The starting design was a nanobody directed against a plasmid stabilization system protein, and the prediction could not place it on that target with any confidence. All the structures and outcomes described here came from computation, and none was measured in an experiment.

Target sequence, possibly a single domain of the protein: MAYKFTFTRRFQKHFKTLTAHEKNQLMKKLELLSQNPTHPSLRTKHIQGTDRLYECSVNMDIRIIWYYEGNTMIILVDVGHHDILKQF

Starting nanobody sequence: EVKLVESGGGLVQPGGSLRLSCAASGGTFYLDIMGWYRQTPGKQRDLVADINMFGRTYYGDSVKGRFTISRDNTKNTVYLQMNSLKPEDTAVYYCARLEGVVWGGGLSDPKYWGQGTQVTVSS

Predicted structure:
């Protein structure tokens, strides 16, 4: 079963600043994330120093920060250029 | 502020076609489910079709195969192409927008509604 998503206000705020091209790339990766979070093209990694945060890649520059909520939901915490990882 | 404006309704003969449009403003259109509902007098609004952020669609059984929902994220617009129209398709059609959910098909109620556009199918 595909994961359901919940988007934080932080994610939504930063989503608005993405270009149209970046938004298109993000949508493709979000669909894949919902179906298979460990798919190789996502380059999913646990974020060291956090209890349960993961990152995956939209492209060379843009990352999605997220975590599992139970067995059926993913919480999308943030999106942006890779330097957002400094805040986690 | 979220705002939804429908257009394209009208009078058409049975077997005819119409294309409804809904222009959305405000919010994060890319992340939302957009949908079309319809209502006849004295009845509740029924889900006609919806489309999620990935382009996945759901159709009510009575319209499947005849209606097509689509979205244009660059114009913040959702469309309903209605073919092979029947008198029972006569209704007020409402554009609707769901926030904070990924999957449609009537699992969650819309947060925002347009004003509606009348579609009348009559000989």
């Amino acid at each position: 079963m595909a994961y359901k998503f919940t988007f934080t206000r932080r994610f939504q705020k930063h989503f608005k600043t993405l270009t149209a091209h970046e938004k298109n790339q993000l949508m493709k990766k979000l669909e894949l994330l919902s179906q298979n979070p460990t798919h190789p093209s996502l380059r999913t990694k646990h974020i060291q120093g956090t209890d349960r945060l993961y990152e995956c890649s939209v492209n060379m520059d843009i990352r999605i920060i997220w975590y599992y909520e139970g067995n059926t939901m993913i919480i999308l915490v943030d999106v942006g250029h890779h330097d957002i990882l400094k805040q986690f | 502020e979220v705002k939804l404006v429908e257009s394209g309704g009208g009078l058409v003969q049975p077997g005819g076609s119409l294309r409804l449009s809904c222009a959305a403003s405000g919010g994060t259109f890319y992340l939302d489910i957009m949908g079309w509902y319809r209502q006849t007098p004295g009845k509740q609004r029924d889900l006609v079709a919806d489309i999620n952020m990935f382009g996945r669609t759901y159709y009510g059984d009575s319209v499947k195969g005849r209606f097509t929902i689509s979205r244009d994220n660059t114009k913040n617009t959702v469309y309903l192409q209605m073919n092979s129209l029947k008198p029972e398709d006569t209704a007020v059609y409402y554009c609707a927008r769901l926030e904070g959910v990924v999957w449609g098909g009537g699992l969650s109620d819309p947060k925002y509604w347009g004003q509606g556009t009348q579609v009348t199918v009559s000989s």

Residues were numbered sequentially along each chain, not by an antibody scheme. The mutations fell in the nanobody's binding loops, CDR1, CDR2 and CDR3. Each candidate was built on the running best, initially the starting design, and compared with it.

The first candidate, Leu31His in CDR1, came out behind in the prediction. It exchanged a branched hydrocarbon side chain for a polar ring, which is costlier to bury unless it finds hydrogen-bond partners. Lost hydrophobic character may have mattered, but neither design had a reliable placement from which to read contacts.

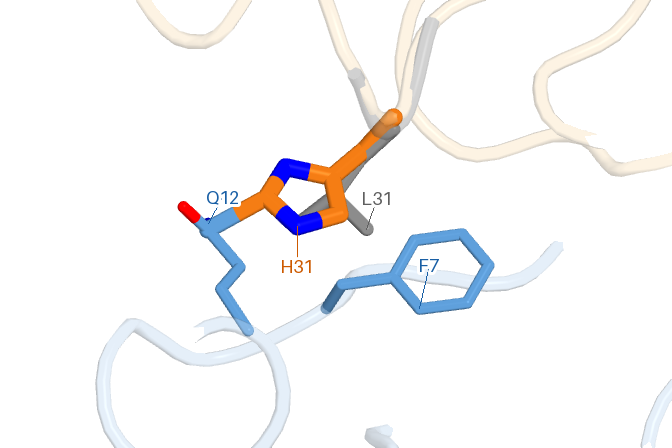
Leu31His near target Phe7 and Gln12, with the old binder laid onto the new pose, the old side chain in gray, the new one in orange and target residues in blue. Each close-up shows one of several predicted models, with close polar atoms joined by dashes; a bond that most other predictions lack is treated as absent in the text.

Tyr30Phe in CDR1 and Val102Phe in CDR3 together had a negative predicted effect. The former removed a hydroxyl while keeping the ring, and the latter replaced a compact side chain with a bulky aromatic one. The added hydrophobic surface did not settle the nanobody on the target, and neither mutation could be blamed separately.

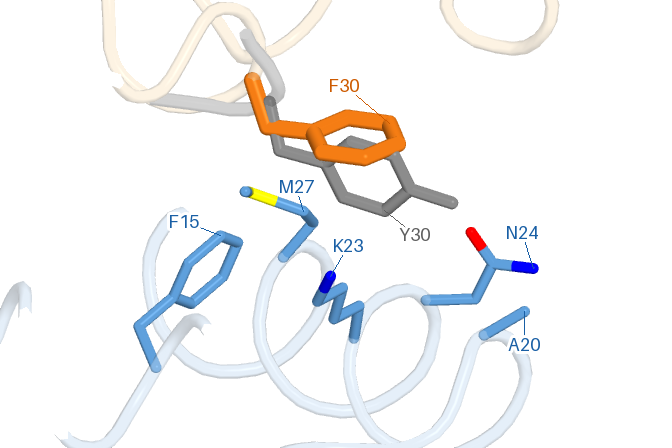
Tyr30Phe with target Phe15, Ala20, Lys23, Asn24 and Met27.

In CDR2, Phe54Lys was computed to be unfavorable. A flat, nonpolar ring gave way to a flexible chain with a positive charge. Such a change would be costly if the position faced a hydrophobic surface, although the docking was too uncertain on both sides of this comparison to show that.

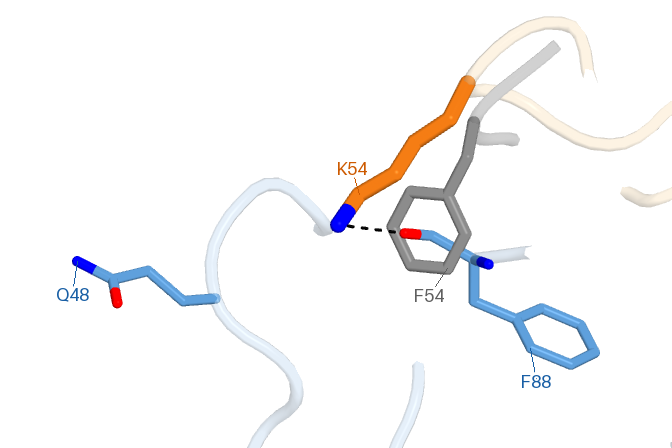
Phe54Lys near target Gln48 and Phe88, with the old binder laid onto the new pose.

The CDR1 pair Thr28Gln and Tyr30His was predicted to impair binding. Glutamine carries its polar group farther from the backbone than threonine does, and histidine offers a smaller, more polar ring than tyrosine. No dependable binding geometry emerged, so the contacts could not explain the result.

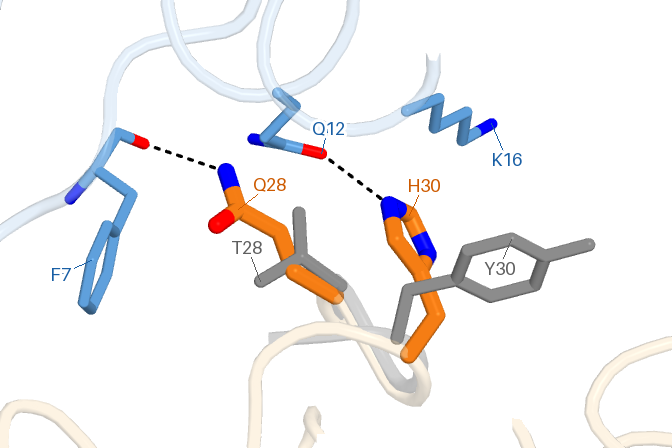
Thr28Gln and Tyr30His near target Phe7, Gln12 and Lys16, with the old binder superimposed on the new pose.

Phe54Ile fell behind the running best in the prediction. Unlike lysine, isoleucine kept this CDR2 position nonpolar, but it is smaller than phenylalanine and branches close to the backbone. The two substitutions together suggested that size or shape mattered as well as hydrophobicity, a tentative inference while the placement remained unresolved.

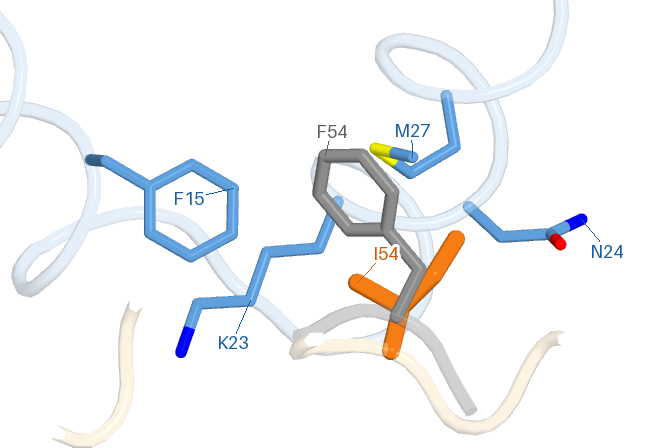
Phe54Ile near target Phe15, Lys23, Asn24 and Met27, with the old binder laid onto the new pose.

Combining Tyr30Phe with Phe54Tyr was predicted to destabilize the complex. Both rings were retained, and in effect a hydroxyl moved from CDR1 to CDR2. Even conservative exchanges can carry a cost, but without a trustworthy model of the interface this one could not be traced to either site.

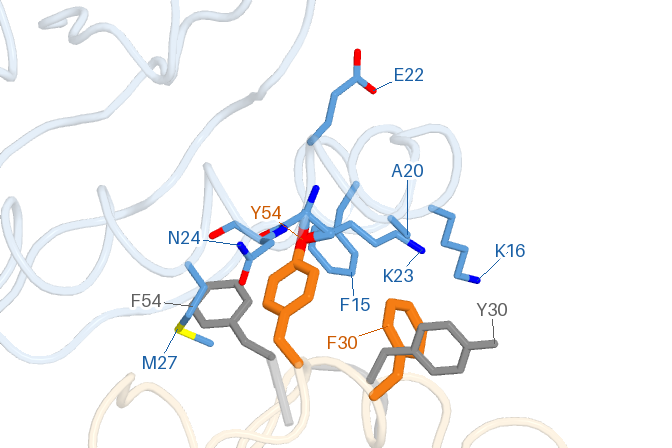
Tyr30Phe and Phe54Tyr among target residues including Phe15, Lys23 and Met27, with the old binder superimposed on the new pose.

For Met53Asp in CDR2, the predicted effect was negative. Methionine is pliable and largely nonpolar, whereas aspartate is short, charged and difficult to strip of water. That contrast offered a plausible reason, though the nanobody's position was still undefined. The starting design remained the running best.

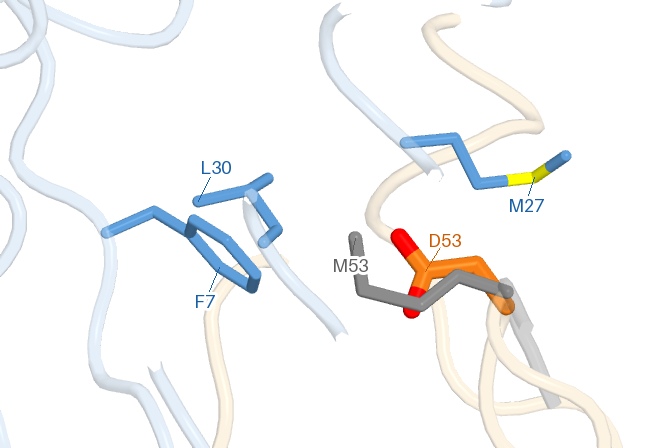
Met53Asp with target Phe7, Met27 and Leu30.

Tyr30Asn in CDR1 with Val102Ala in CDR3 came out ahead in the prediction. Where there had been no reliable placement, a defined interface appeared. The nanobody's Asn30 rested against Phe15 in a target helix. Its Ala102 packed against the target's strand residues Phe5 and Phe7 and formed a backbone-to-backbone hydrogen bond with Phe5.

Both mutations reduced side-chain size, which may have let the loops approach more closely, as backbone pairing requires. That reading agreed with the earlier candidates, which had kept a ring at position 30 or added one at 102, but neither mutation was isolated. Both were carried forward in the new running best.

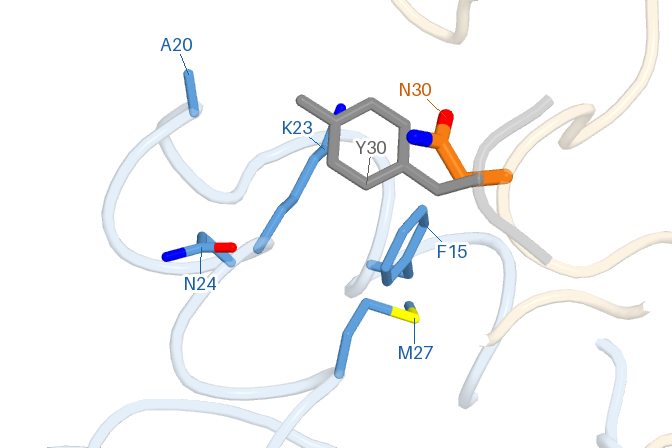
Tyr30Asn with target Phe15, Ala20, Lys23, Asn24 and Met27.

On this background, Asn30Arg was computed to be unfavorable. The CDR1 arginine kept the contact with target Phe15, reached target Met27 and formed a hydrogen bond with target Asn24. The added contacts therefore did not explain the outcome. Possibly they failed to repay the cost of ordering a long side chain and partly shielding its charge from water. Asn30 was retained.

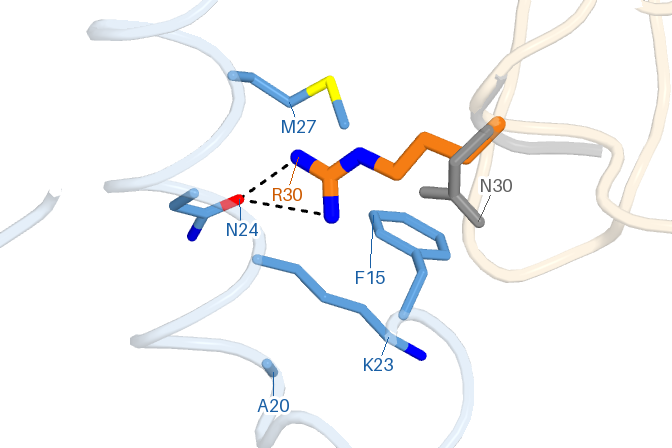
Asn30Arg with target Phe15, Ala20, Lys23, Asn24 and Met27.

Leu98Asn, near the base of CDR3, was predicted to improve binding greatly. Neither leucine nor asparagine made a persistent contact with the target, and the differences appeared farther along the loop. The nanobody's Val101 gained a backbone-to-backbone hydrogen bond with target Phe5 and packed against Phe5 and Phe7, while its Ala102 stopped packing against Phe5.

The effect was thus probably indirect. Asparagine may have altered the loop's preferred shape so that valine, with more nonpolar surface than alanine, met the aromatic side chains of the target strand. Leu98Asn joined Tyr30Asn and Val102Ala in the running best.

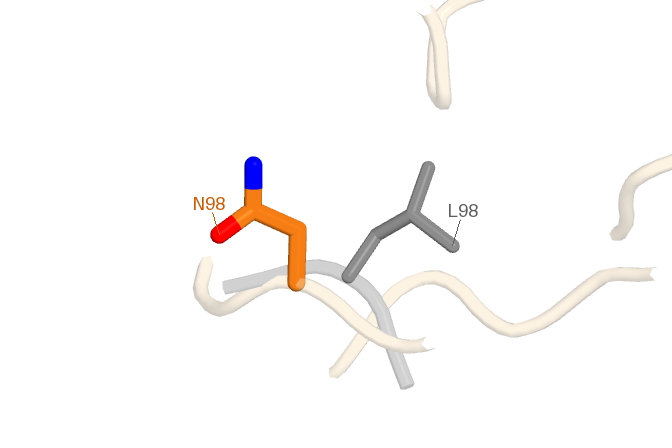
Leu98Asn, with no target residue near enough to be drawn.

The CDR1 mutation Thr28Ile had a strongly negative predicted effect. Threonine had packed against the target's helical residues Gln12, Phe15 and Lys16 and hydrogen-bonded to Gln12. Isoleucine preserved the packing but not that bond. In CDR3, the hydrogen bonds from Val101 to target Phe5 and from Trp103 to the backbone of target Tyr3 also disappeared. Threonine's hydroxyl and small size may therefore have helped to align the whole nanobody.

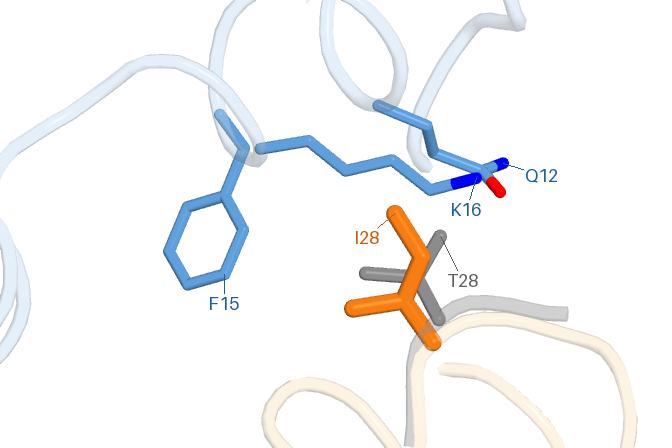
Thr28Ile with target Gln12, Phe15 and Lys16.

Val101Thr and Trp103Ile, both in CDR3, together came out behind in the prediction. Valine had paired with the backbone of target Phe5 and lain against Phe5 and Phe7, whereas threonine, similar in shape but polar, held no lasting contact. Tryptophan had packed against target Ala2 and hydrogen-bonded to the backbone of target Tyr3, whereas isoleucine only grazed Ala2. A new contact between the nanobody's Leu31 and target Met27 apparently did not offset these losses, which could not be apportioned between the mutations.

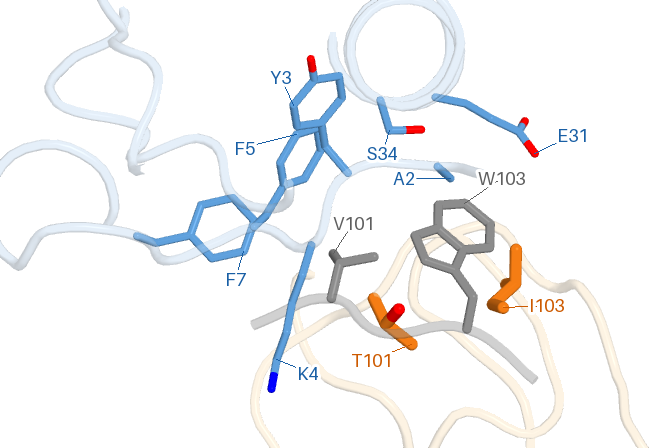
Val101Thr and Trp103Ile with target residues including Ala2, Tyr3, Phe5 and Phe7.

Leu31Tyr in CDR1 was predicted to destabilize the complex severely. Leucine had nestled among the target's Phe7, Phe11 and Phe15, an aromatic cluster spanning strand and helix. With tyrosine, the nanobody could no longer be placed reliably. Since histidine had also fallen behind in the starting design, this site seemed to suit a moderately sized aliphatic side chain better than a rigid ring bearing polar atoms.

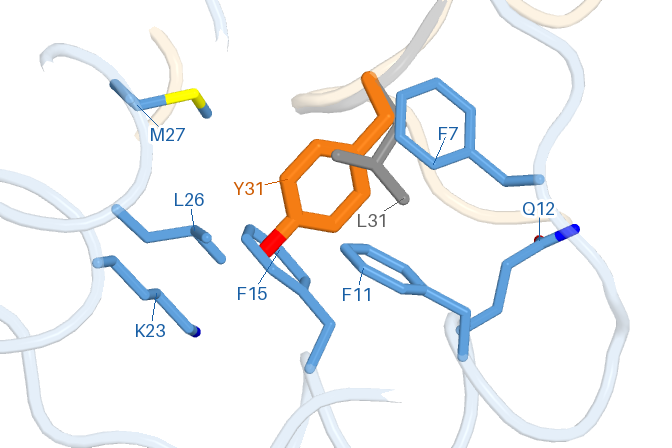
Leu31Tyr among target residues including Phe7, Phe11 and Phe15, with the variant laid onto the earlier design's pose.

The CDR3 pair Gly100Asp and Val101Leu was computed to be highly unfavorable. Glycine had lightly brushed target Phe5 and Phe7, while aspartate made no consistent contact. Leucine merely skimmed target Phe5, Thr6 and Phe7, without valine's close packing or backbone hydrogen bond, and the nanobody's Trp103 lost its bond to target Tyr3. Reduced flexibility, a charge beside aromatic rings or leucine's greater length could each have disturbed the fit against the strand.

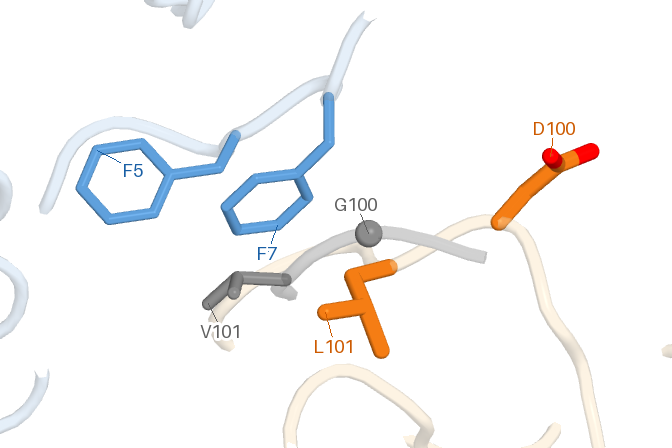
Gly100Asp and Val101Leu with target Phe5 and Phe7.

With Gly27Glu in CDR1 and Met53Tyr in CDR2, the candidate came out far behind in the prediction. Beforehand, glycine had made only glancing contact with target Lys16, and methionine had packed against target Phe7 and Met27. Afterward there was no dependable pose, so any attraction between glutamate and Lys16 could not be assessed. Tyrosine may have fitted poorly where a flexible, nonpolar chain had lain, consistent with the result for Met53Asp, but replacing glycine could also have strained CDR1.

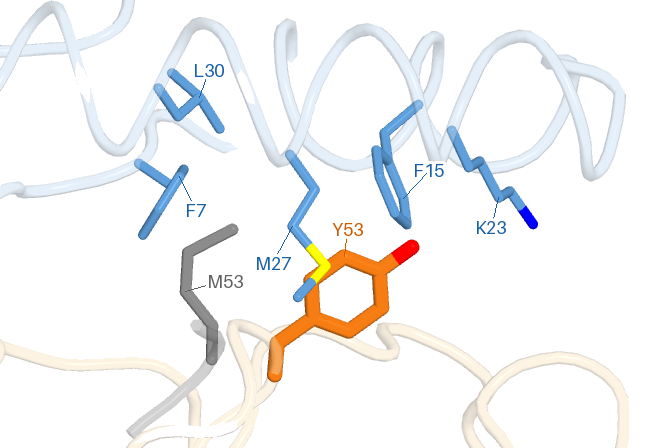
Met53Tyr with target Phe7, Phe15, Lys23, Met27 and Leu30.

Phe54Ile in CDR2 together with Gly100Phe in CDR3 was predicted to impair binding greatly. The nanobody's Phe54 had bridged the target's strand residue Phe5 and its helical residues Met27, Leu30 and Glu31, and the mutant had no well-defined placement. Isoleucine may have been too small to span that surface, in keeping with its earlier result alone. A bulky ring at position 100 may also have crowded the strand, and the two effects were not separable.

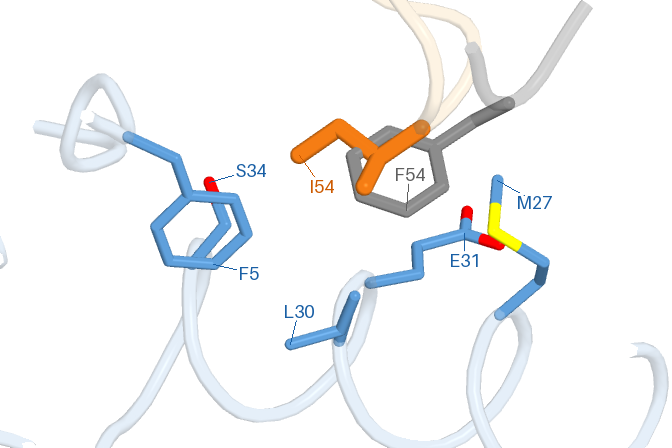
Phe54Ile with target Phe5, Met27, Leu30, Glu31 and Ser34.

The best design overall carried Tyr30Asn, Leu98Asn and Val102Ala. It came out far ahead of the starting design in the prediction, and its interface was modelled with confidence.

Final nanobody sequence: EVKLVESGGGLVQPGGSLRLSCAASGGTFNLDIMGWYRQTPGKQRDLVADINMFGRTYYGDSVKGRFTISRDNTKNTVYLQMNSLKPEDTAVYYCARNEGVAWGGGLSDPKYWGQGTQVTVSS

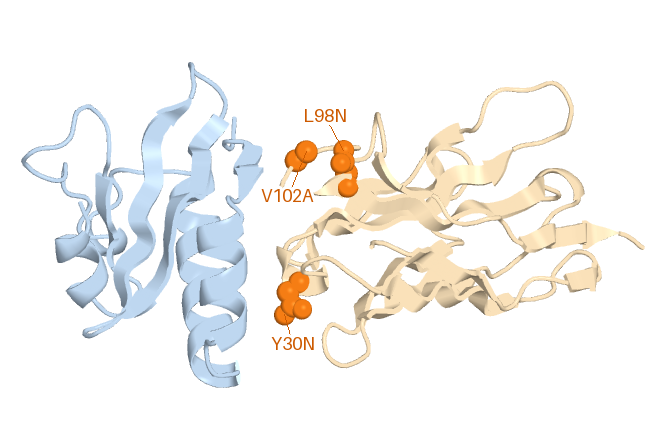
The whole final complex, with the target in pale blue, the nanobody in pale orange and the side chains from Tyr30Asn, Leu98Asn and Val102Ala as orange spheres.

Against this target, the predictions favored a binder that covered the hydrophobic surface shared by the strand and helices with well-fitted nonpolar side chains. In the nanobody, that meant an aliphatic Leu31 against target Phe7, Phe11 and Phe15, a flexible Met53 against target Phe7 and Met27, and an aromatic Phe54 reaching from target Phe5 to Leu30. Polar contacts complemented this core. The small, hydroxyl-bearing Thr28 hydrogen-bonded to target Gln12, and Arg56 in CDR2 formed a salt bridge with target Glu31, although that arginine was never varied.

The predictions also favored a CDR3 lying along the target's N-terminal segment, with a compact, nonpolar Val101 pairing with the backbone of Phe5 and a large Trp103 meeting Ala2 and Tyr3. Asparagine at position 98 appeared to support this arrangement indirectly, and small residues at 30 and 102 were favored as a pair. The changes to avoid were polar rings at 31, a negative charge at 53, lysine or isoleucine at 54, isoleucine at 28 and arginine at 30. Evidence from paired mutations also argued, less directly, against adding bulk or charge at Gly100 and against replacing Val101 or Trp103.